Antibody Fv variants against Thiomicrorhabdus ZapA

Target, the cell division protein ZapA from Thiomicrorhabdus: MLTLTLMDSTFEFDCEDHEREKLIEAATMLEDKLEQLPTMKDKNKVLMTALNICFDYLTLKEDTLAYTERLEGQIQQMMTQVASESEKDSA

Starting Fv: VH: EVQLVQSGAEVKKPGSSVKVSCKASGGSFRTHLYSWVRQAPGQGLEWMGVILAVFKYRNYAQKFQGRVTITADESTSTAYMELSSLRSEDTAVYYCARLLSPMLSRLGIEYWGQGTLVTVSS VL: NFMLTQPHSVSESPGKTVTISCTRSSGSIGLRPVQWYQQRPGSAPTTVIYDGNKRPSGVPDRFSGSIDSSSNSASLTISGLKTEDEADYYCQSIDQRLVAIVFGGGTKLTVL

This is the structural model for those sequences.
Amino acid sequence: MLTLTLMDSTFEFDCEDHEREKLIEAATMLEDKLEQLPTMKDKNKVLMTALNICFDYLTLKEDTLAYTERLEGQIQQMMTQVASESEKDSA
Amino acid sequence: EVQLVQSGAEVKKPGSSVKVSCKASGGSFRTHLYSWVRQAPGQGLEWMGVILAVFKYRNYAQKFQGRVTITADESTSTAYMELSSLRSEDTAVYYCARLLSPMLSRLGIEYWGQGTLVTVSS
Amino acid sequence: NFMLTQPHSVSESPGKTVTISCTRSSGSIGLRPVQWYQQRPGSAPTTVIYDGNKRPSGVPDRFSGSIDSSSNSASLTISGLKTEDEADYYCQSIDQRLVAIVFGGGTKLTVL
């Protein structure tokens, strides 16, 4: 049983032990972002916060894909160089 | 074409207030972040605050908290910055700016207004 | 709370390359977007680099931006220097916690 409070609302969750720490961290991150908007009405506060979270998620997804592609390219260059050096040794 | 046209230069006495306007051309005024930045003579750039009308979001630099009010009039596509309790140190050029993105992780400036000189002297 | 430290001035000859540094005192500079602004005397600033290394339309490709995580700094590099590049240059980062814009102190570039 995990109890979370978000914007003065209290929620109880049955969650597995391996999800508990991540759910607490997610709730903390959400509250921190909501605290950045103290002068806004609750609806606008939630909508603006949610939009920013979604945008940042998509940005991270794009950045991760680009990094993975660069890493794969570096590995392929290394594999090509190793193959070329093996051909020299066998000649 | 995006243009930010600011109100004209002002001369003010200490203790008074000034309100500078910034009219934005091009649609979508309510969905863009607008910021105010000032520059005292011979000095660098100093951020004052930001507004996003669609969410009624405002945020001010700590140095100006309590003295600055940033507002927006969506019907005229105009942002305003009002600075109260003026001192001689507030003599500066005041710039309005439209940011690249409405997202708070991206706070970069895309377009700058021409600047408004505010002189505070007795 | 953090500072962005720039050299007060740099100078270089026409046709050469200059690099202006911007060092962040705390928090990783590479995890936040970095902008560069050019301000010619008597004029409003204009944006020459955004998101660390991107150029707005109309900015020549001799302007480039980079991030060095090991020194926690950003750099503006101007190659093929021209006399019209003589200006003040400001870097800018964000304080994500305060949702605040933070400018560097500015660098005067002299082309001689």

Fv residues carry H: or L: for the heavy or light chain, and unprefixed residues are ZapA's. Numbering is sequential along each chain and follows no antibody scheme.

The site was a mostly helical surface from Q36 to D56, including a loop around M40. In CDR-H2, H:L52, H:F55 and H:Y57 surrounded M48 and covered its largely hydrophobic neighbours. CDR-H3 extended the interface to N52, F55 and D56, while CDR-L3 met Q36. All structures, and all verdicts on whether binding rose, fell or held, were computed rather than measured. Each variant was made from the incumbent, the best design up to that point, and compared with it.

H:M103A shortened a CDR-H3 methionine that lay against ZapA's L51, N52 and F55. The alanine form was predicted to perform worse than the incumbent. It could not be placed on the target with confidence; a methyl group was probably too small to cover this stretch of helix.

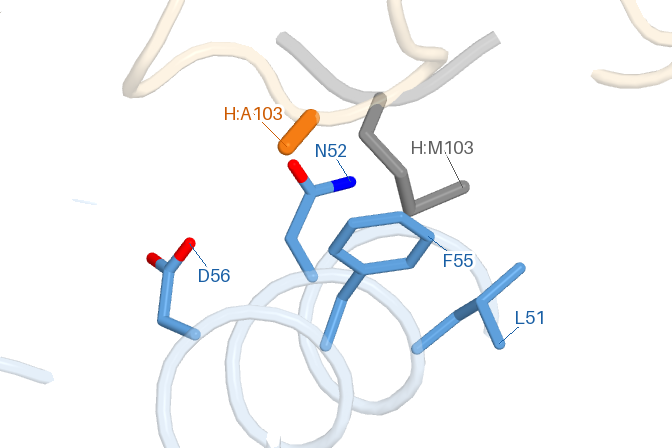
H:M103A beside ZapA L51, N52, F55 and D56, with the old side chain gray, the new one orange and target residues blue. Dashes in these pictures mark polar contacts in a single prediction; the text follows the consensus of the predictions, so the two can differ.

H:R58F replaced a CDR-H2 arginine that grazed T39. The mutation made no appreciable difference to predicted binding. The phenylalanine rested more fully on T39, suggesting that extra contact at this edge of the site was worth little.

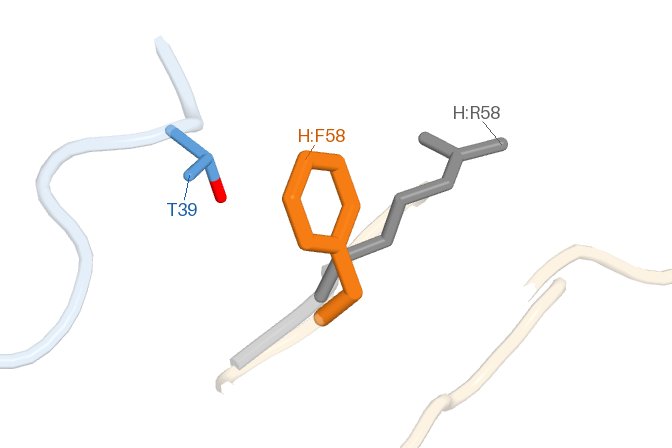
H:R58F beside ZapA T39.

L:R97Y changed a CDR-L3 arginine that only brushed Q36. Predicted binding held. The tyrosine was just as marginal to Q36, so its ring apparently found no useful surface.

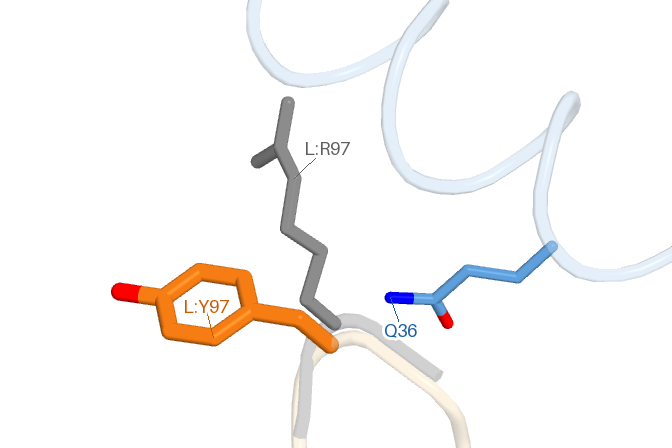
L:R97Y beside ZapA Q36.

H:S105K put lysine in place of a CDR-H3 serine that hydrogen-bonded to D56. This form was modelled as a poorer binder than the incumbent, and no reliable pose emerged. Although lysine can pair with aspartate, its long side chain may not have fitted a spacing suited to a small hydroxyl.

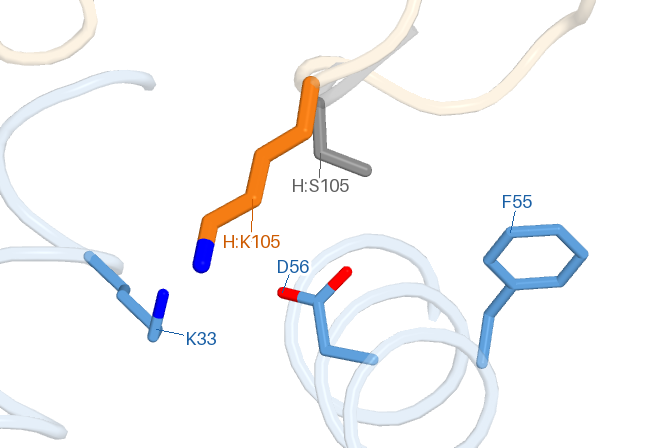
H:S105K with ZapA K33, F55 and D56.

H:L104Q altered a CDR-H3 leucine that contacted M48 and made a backbone hydrogen bond to N52. The Fv was expected to bind about as before. Glutamine kept both interactions and added packing and another hydrogen bond with N52. The cost of burying a polar amide may have cancelled that gain.

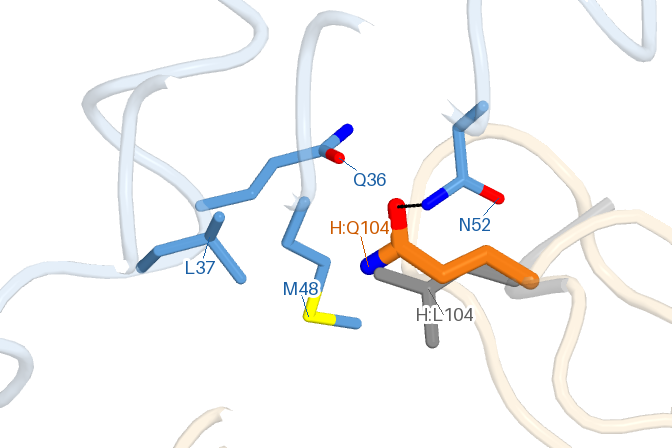
H:L104Q with ZapA Q36, L37, M48 and N52.

H:Y57V exchanged the CDR-H2 tyrosine lying across L37, M40 and M48 for valine. Predicted binding worsened sharply. The complex could not be modelled confidently, plausibly because a short, branched side chain could not span the hydrophobic patch between loop and helix.

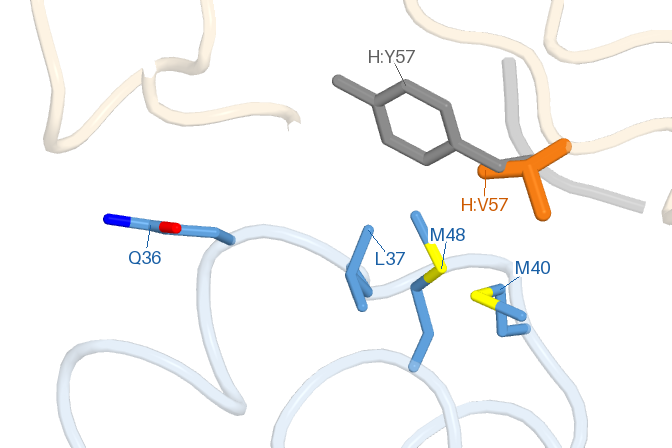
H:Y57V with ZapA Q36, L37, M40 and M48.

H:R58S put a small polar residue in place of the arginine at the fringe of T39. In the prediction, this form performed on a par with the incumbent. Serine also just skimmed T39. Taken with the phenylalanine variant, this suggested that neither size nor charge mattered much here.

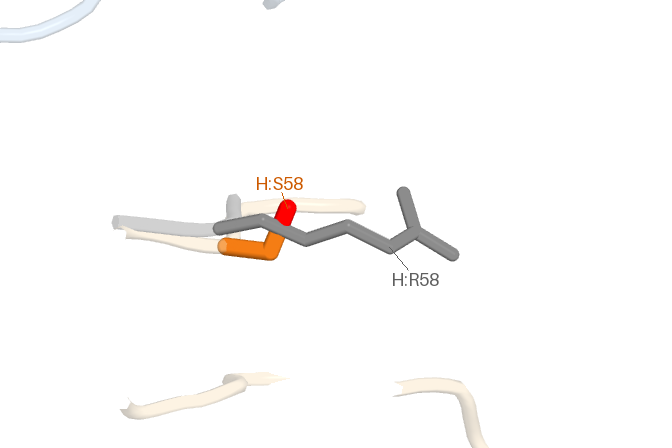
H:R58S, with no ZapA residue close enough to be drawn.

H:M103V substituted valine for the methionine on ZapA's L51, N52 and F55. The mutation left computed binding essentially unchanged. Valine gave up L51 but still lay against N52 and F55. Set beside alanine, this implied that the position needed some hydrophobic bulk, though not methionine's full reach.

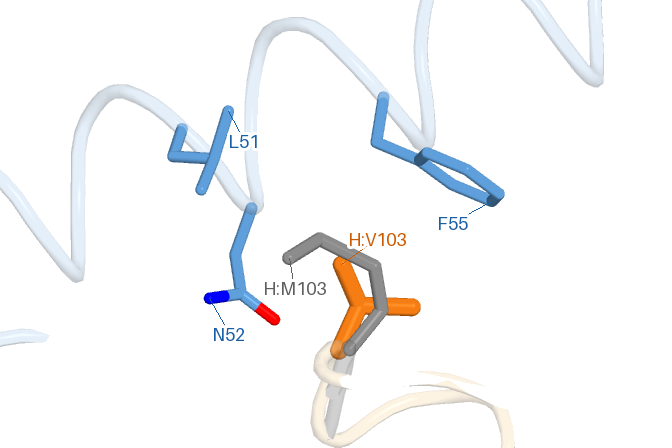
H:M103V with ZapA L51, N52 and F55.

L:R97I made an aliphatic residue of the arginine that brushed Q36. Modelled binding stayed level. Isoleucine hardly engaged Q36 either, consistent with a peripheral position that accepted charged, aromatic and aliphatic side chains alike.

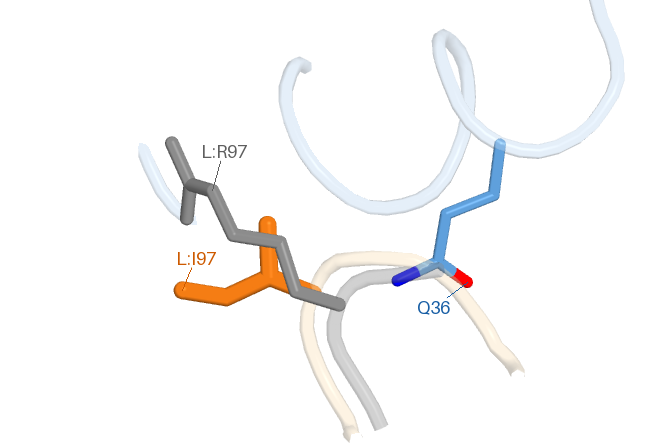
L:R97I beside ZapA Q36.

H:L33M changed a CDR-H1 leucine that had no consistent contact with ZapA. The methionine form was predicted to outperform the starting design and became the incumbent. H:M33 just reached M48, while H:F55 lost its contact with M40. A longer, flexible side chain may have filled space beside M48, though so light a contact explains the gain only in part.

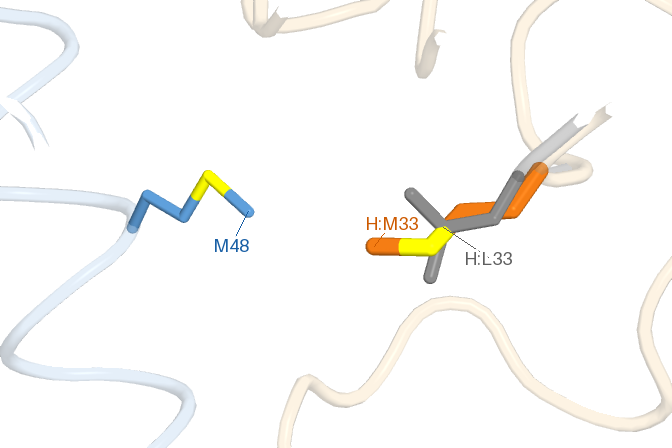
H:L33M beside ZapA M48.

H:M33Y replaced that methionine, at the margin of M48, with tyrosine. This made the Fv a far worse binder in the prediction, and H:M33 stayed. No dependable pose was found. A rigid ring was probably too bulky for a space that accommodated leucine and methionine.

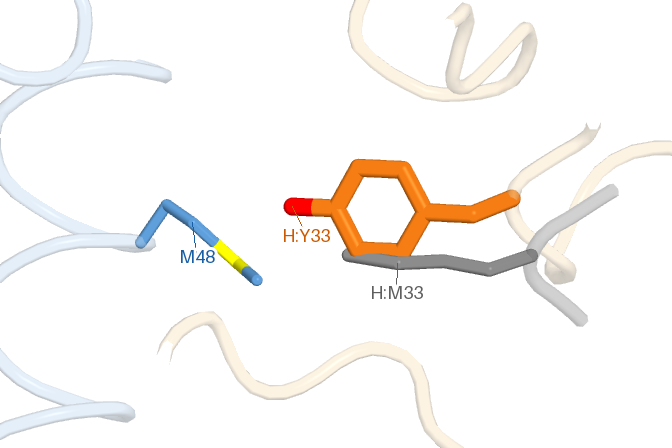
H:M33Y beside ZapA M48.

H:Y57H put histidine in place of the tyrosine over L37, M40 and M48. Computed binding fell steeply, and the Fv's placement became uncertain. Histidine is smaller and more polar, so together with valine it suggested that the patch needed a large, mostly nonpolar ring.

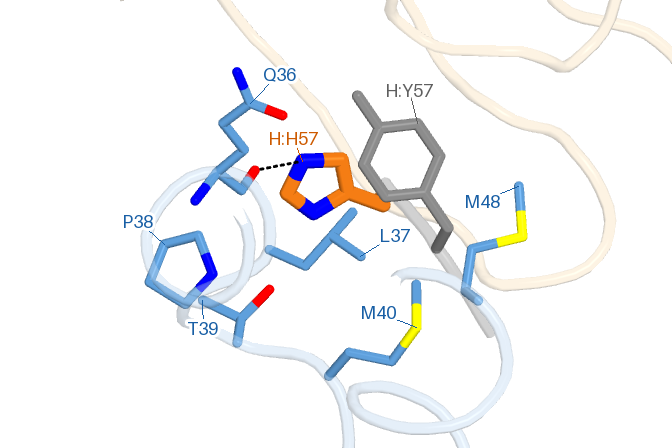
H:Y57H with ZapA residues Q36 through M40, and M48.

H:F55W enlarged a CDR-H2 phenylalanine that sat against N44, L47, M48 and L51, with a backbone hydrogen bond to N44. The tryptophan form was predicted to perform worse than the incumbent. It picked up M40 but lost L51 and the hydrogen bond, and H:Y57 came away from M48. In this background, the larger ring seemed to disturb the seating of CDR-H2.

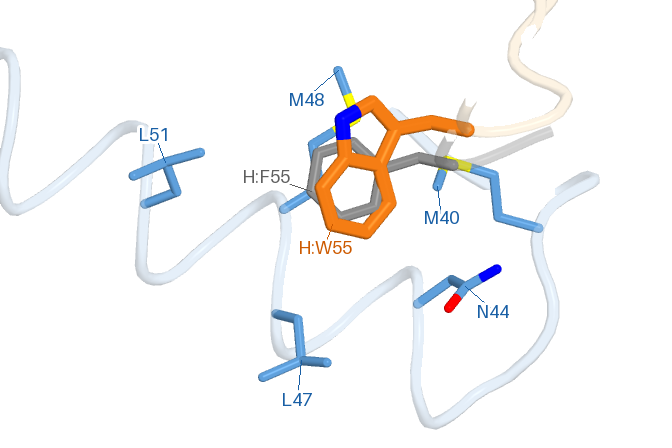
H:F55W with ZapA M40, N44, L47, M48 and L51.

L:V99N swapped a CDR-L3 valine resting on Q36 for asparagine. The mutation improved predicted binding and was carried forward with H:L33M. Asparagine only grazed Q36, and L:Q96 lost its backbone hydrogen bond to that residue, but H:Y57 gained contact with P38. A looser light-chain hold may have let the tyrosine settle further onto the target loop.

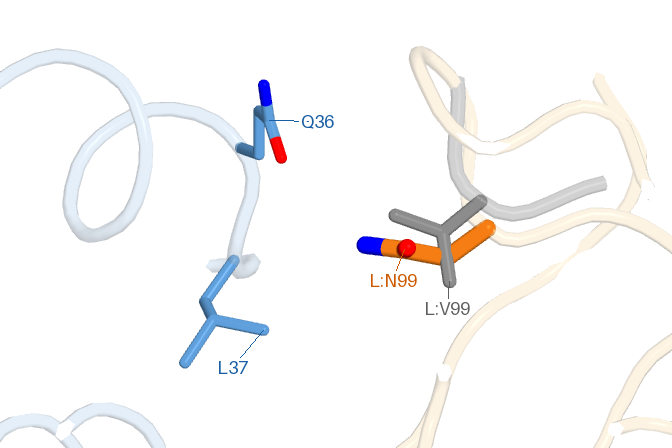
L:V99N with ZapA Q36 and L37.

H:K56E reversed the charge of a CDR-H2 lysine that lightly touched M40 and N44. Predicted binding improved, and this variant became the incumbent. The glutamate formed a salt bridge with K41, and H:F55 gained packing against N44. The likely reason was that a positive charge near a target lysine had given way to a complementary one.

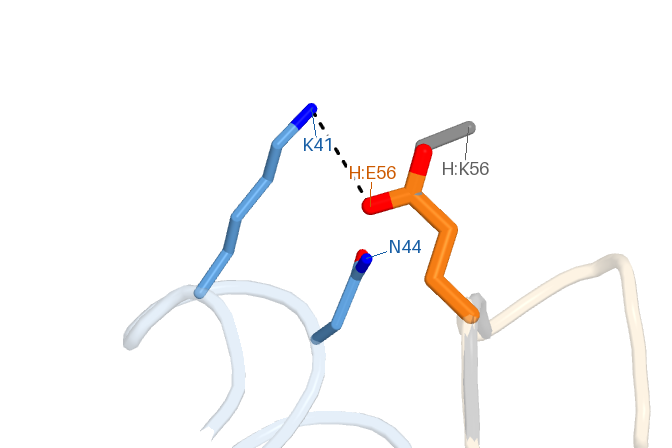
H:K56E with ZapA K41 and N44.

H:L100R introduced a charge at a CDR-H3 leucine with no persistent target contact. This form was computed to bind about as well as the incumbent. Arginine did not engage ZapA either, presumably because the position lay outside the interface.

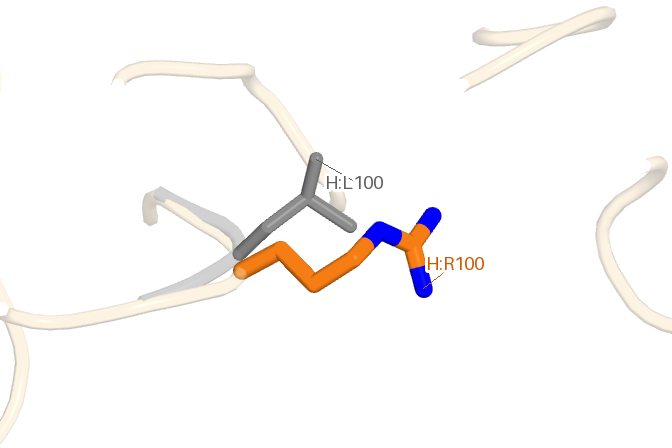
H:L100R, with no ZapA residue close enough to be drawn.

L:Q96T shortened a CDR-L3 glutamine that by then scarcely met Q36. The Fv was expected to bind no differently. Threonine kept the same faint contact, so this side chain probably contributed little.

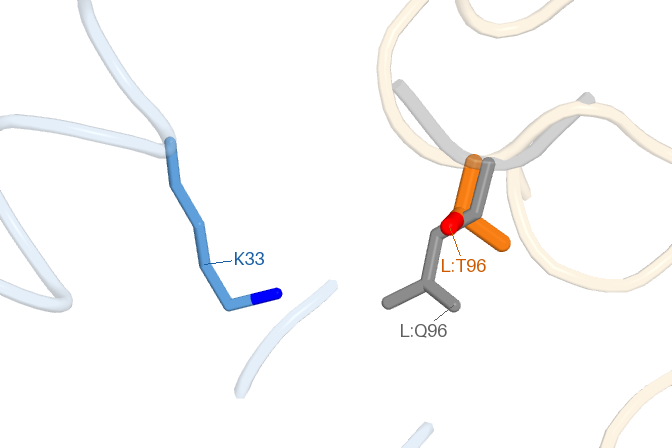
L:Q96T beside ZapA K33.

H:F55W was made again, now alongside L:V99N and H:K56E, with the phenylalanine still contacting N44, L47, M48 and L51. Predicted binding held, and the incumbent was retained. Tryptophan again lost L51, but it kept the other contacts and the backbone hydrogen bond to N44, and H:Y57 stayed on M48. The earlier penalty may therefore have come from a shifted loop more than from losing L51. Which of the two intervening mutations allowed this tolerance was not isolated.

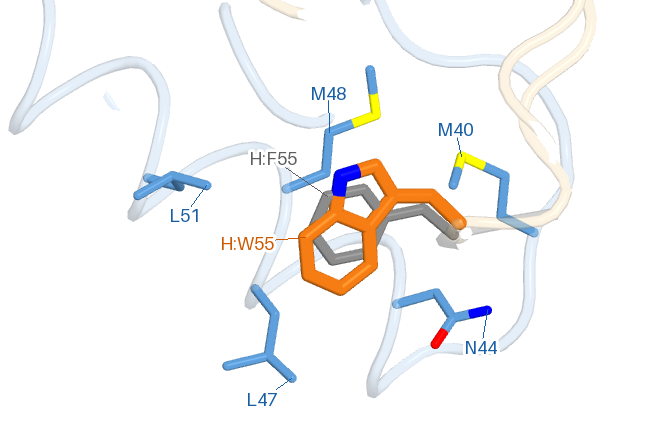
H:F55W with ZapA M40, N44, L47, M48 and L51.

The best design overall was H:L33M/H:K56E/L:V99N: VH: EVQLVQSGAEVKKPGSSVKVSCKASGGSFRTHMYSWVRQAPGQGLEWMGVILAVFEYRNYAQKFQGRVTITADESTSTAYMELSSLRSEDTAVYYCARLLSPMLSRLGIEYWGQGTLVTVSS VL: NFMLTQPHSVSESPGKTVTISCTRSSGSIGLRPVQWYQQRPGSAPTTVIYDGNKRPSGVPDRFSGSIDSSSNSASLTISGLKTEDEADYYCQSIDQRLNAIVFGGGTKLTVL

It ranked far above the starting Fv in predicted binding, and its interface was modelled with moderate confidence.

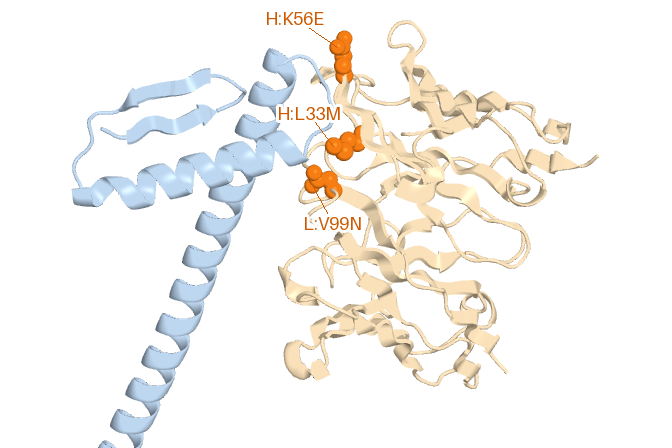
The whole final complex, with ZapA pale blue, the Fv pale orange and side chains that differ from the start as orange spheres.

Against this target, the predictions favored a hydrophobic heavy-chain core around M48. H:Y57 supplied a large aromatic ring over L37, P38, M40 and M48, and H:F55 a second ring against N44, L47, M48 and L51, where tryptophan was at best neutral. In CDR-H3, H:103 needed a moderately bulky hydrophobic residue such as methionine or valine, H:104 accepted leucine or glutamine with its backbone bond to N52 intact, and H:R106 lay against ZapA's F55.

Around that core, they favored a small hydrogen-bonding serine at H:105 facing D56, an acidic residue at H:56 facing K41, a flexible methionine at H:33, and asparagine over valine at L:99. The mutations tried at H:58, H:100, L:96 and L:97 mattered little. The changes to avoid, by prediction, were above all a smaller residue at H:57 or a bulky ring at H:33, followed by alanine at H:103 and lysine at H:105.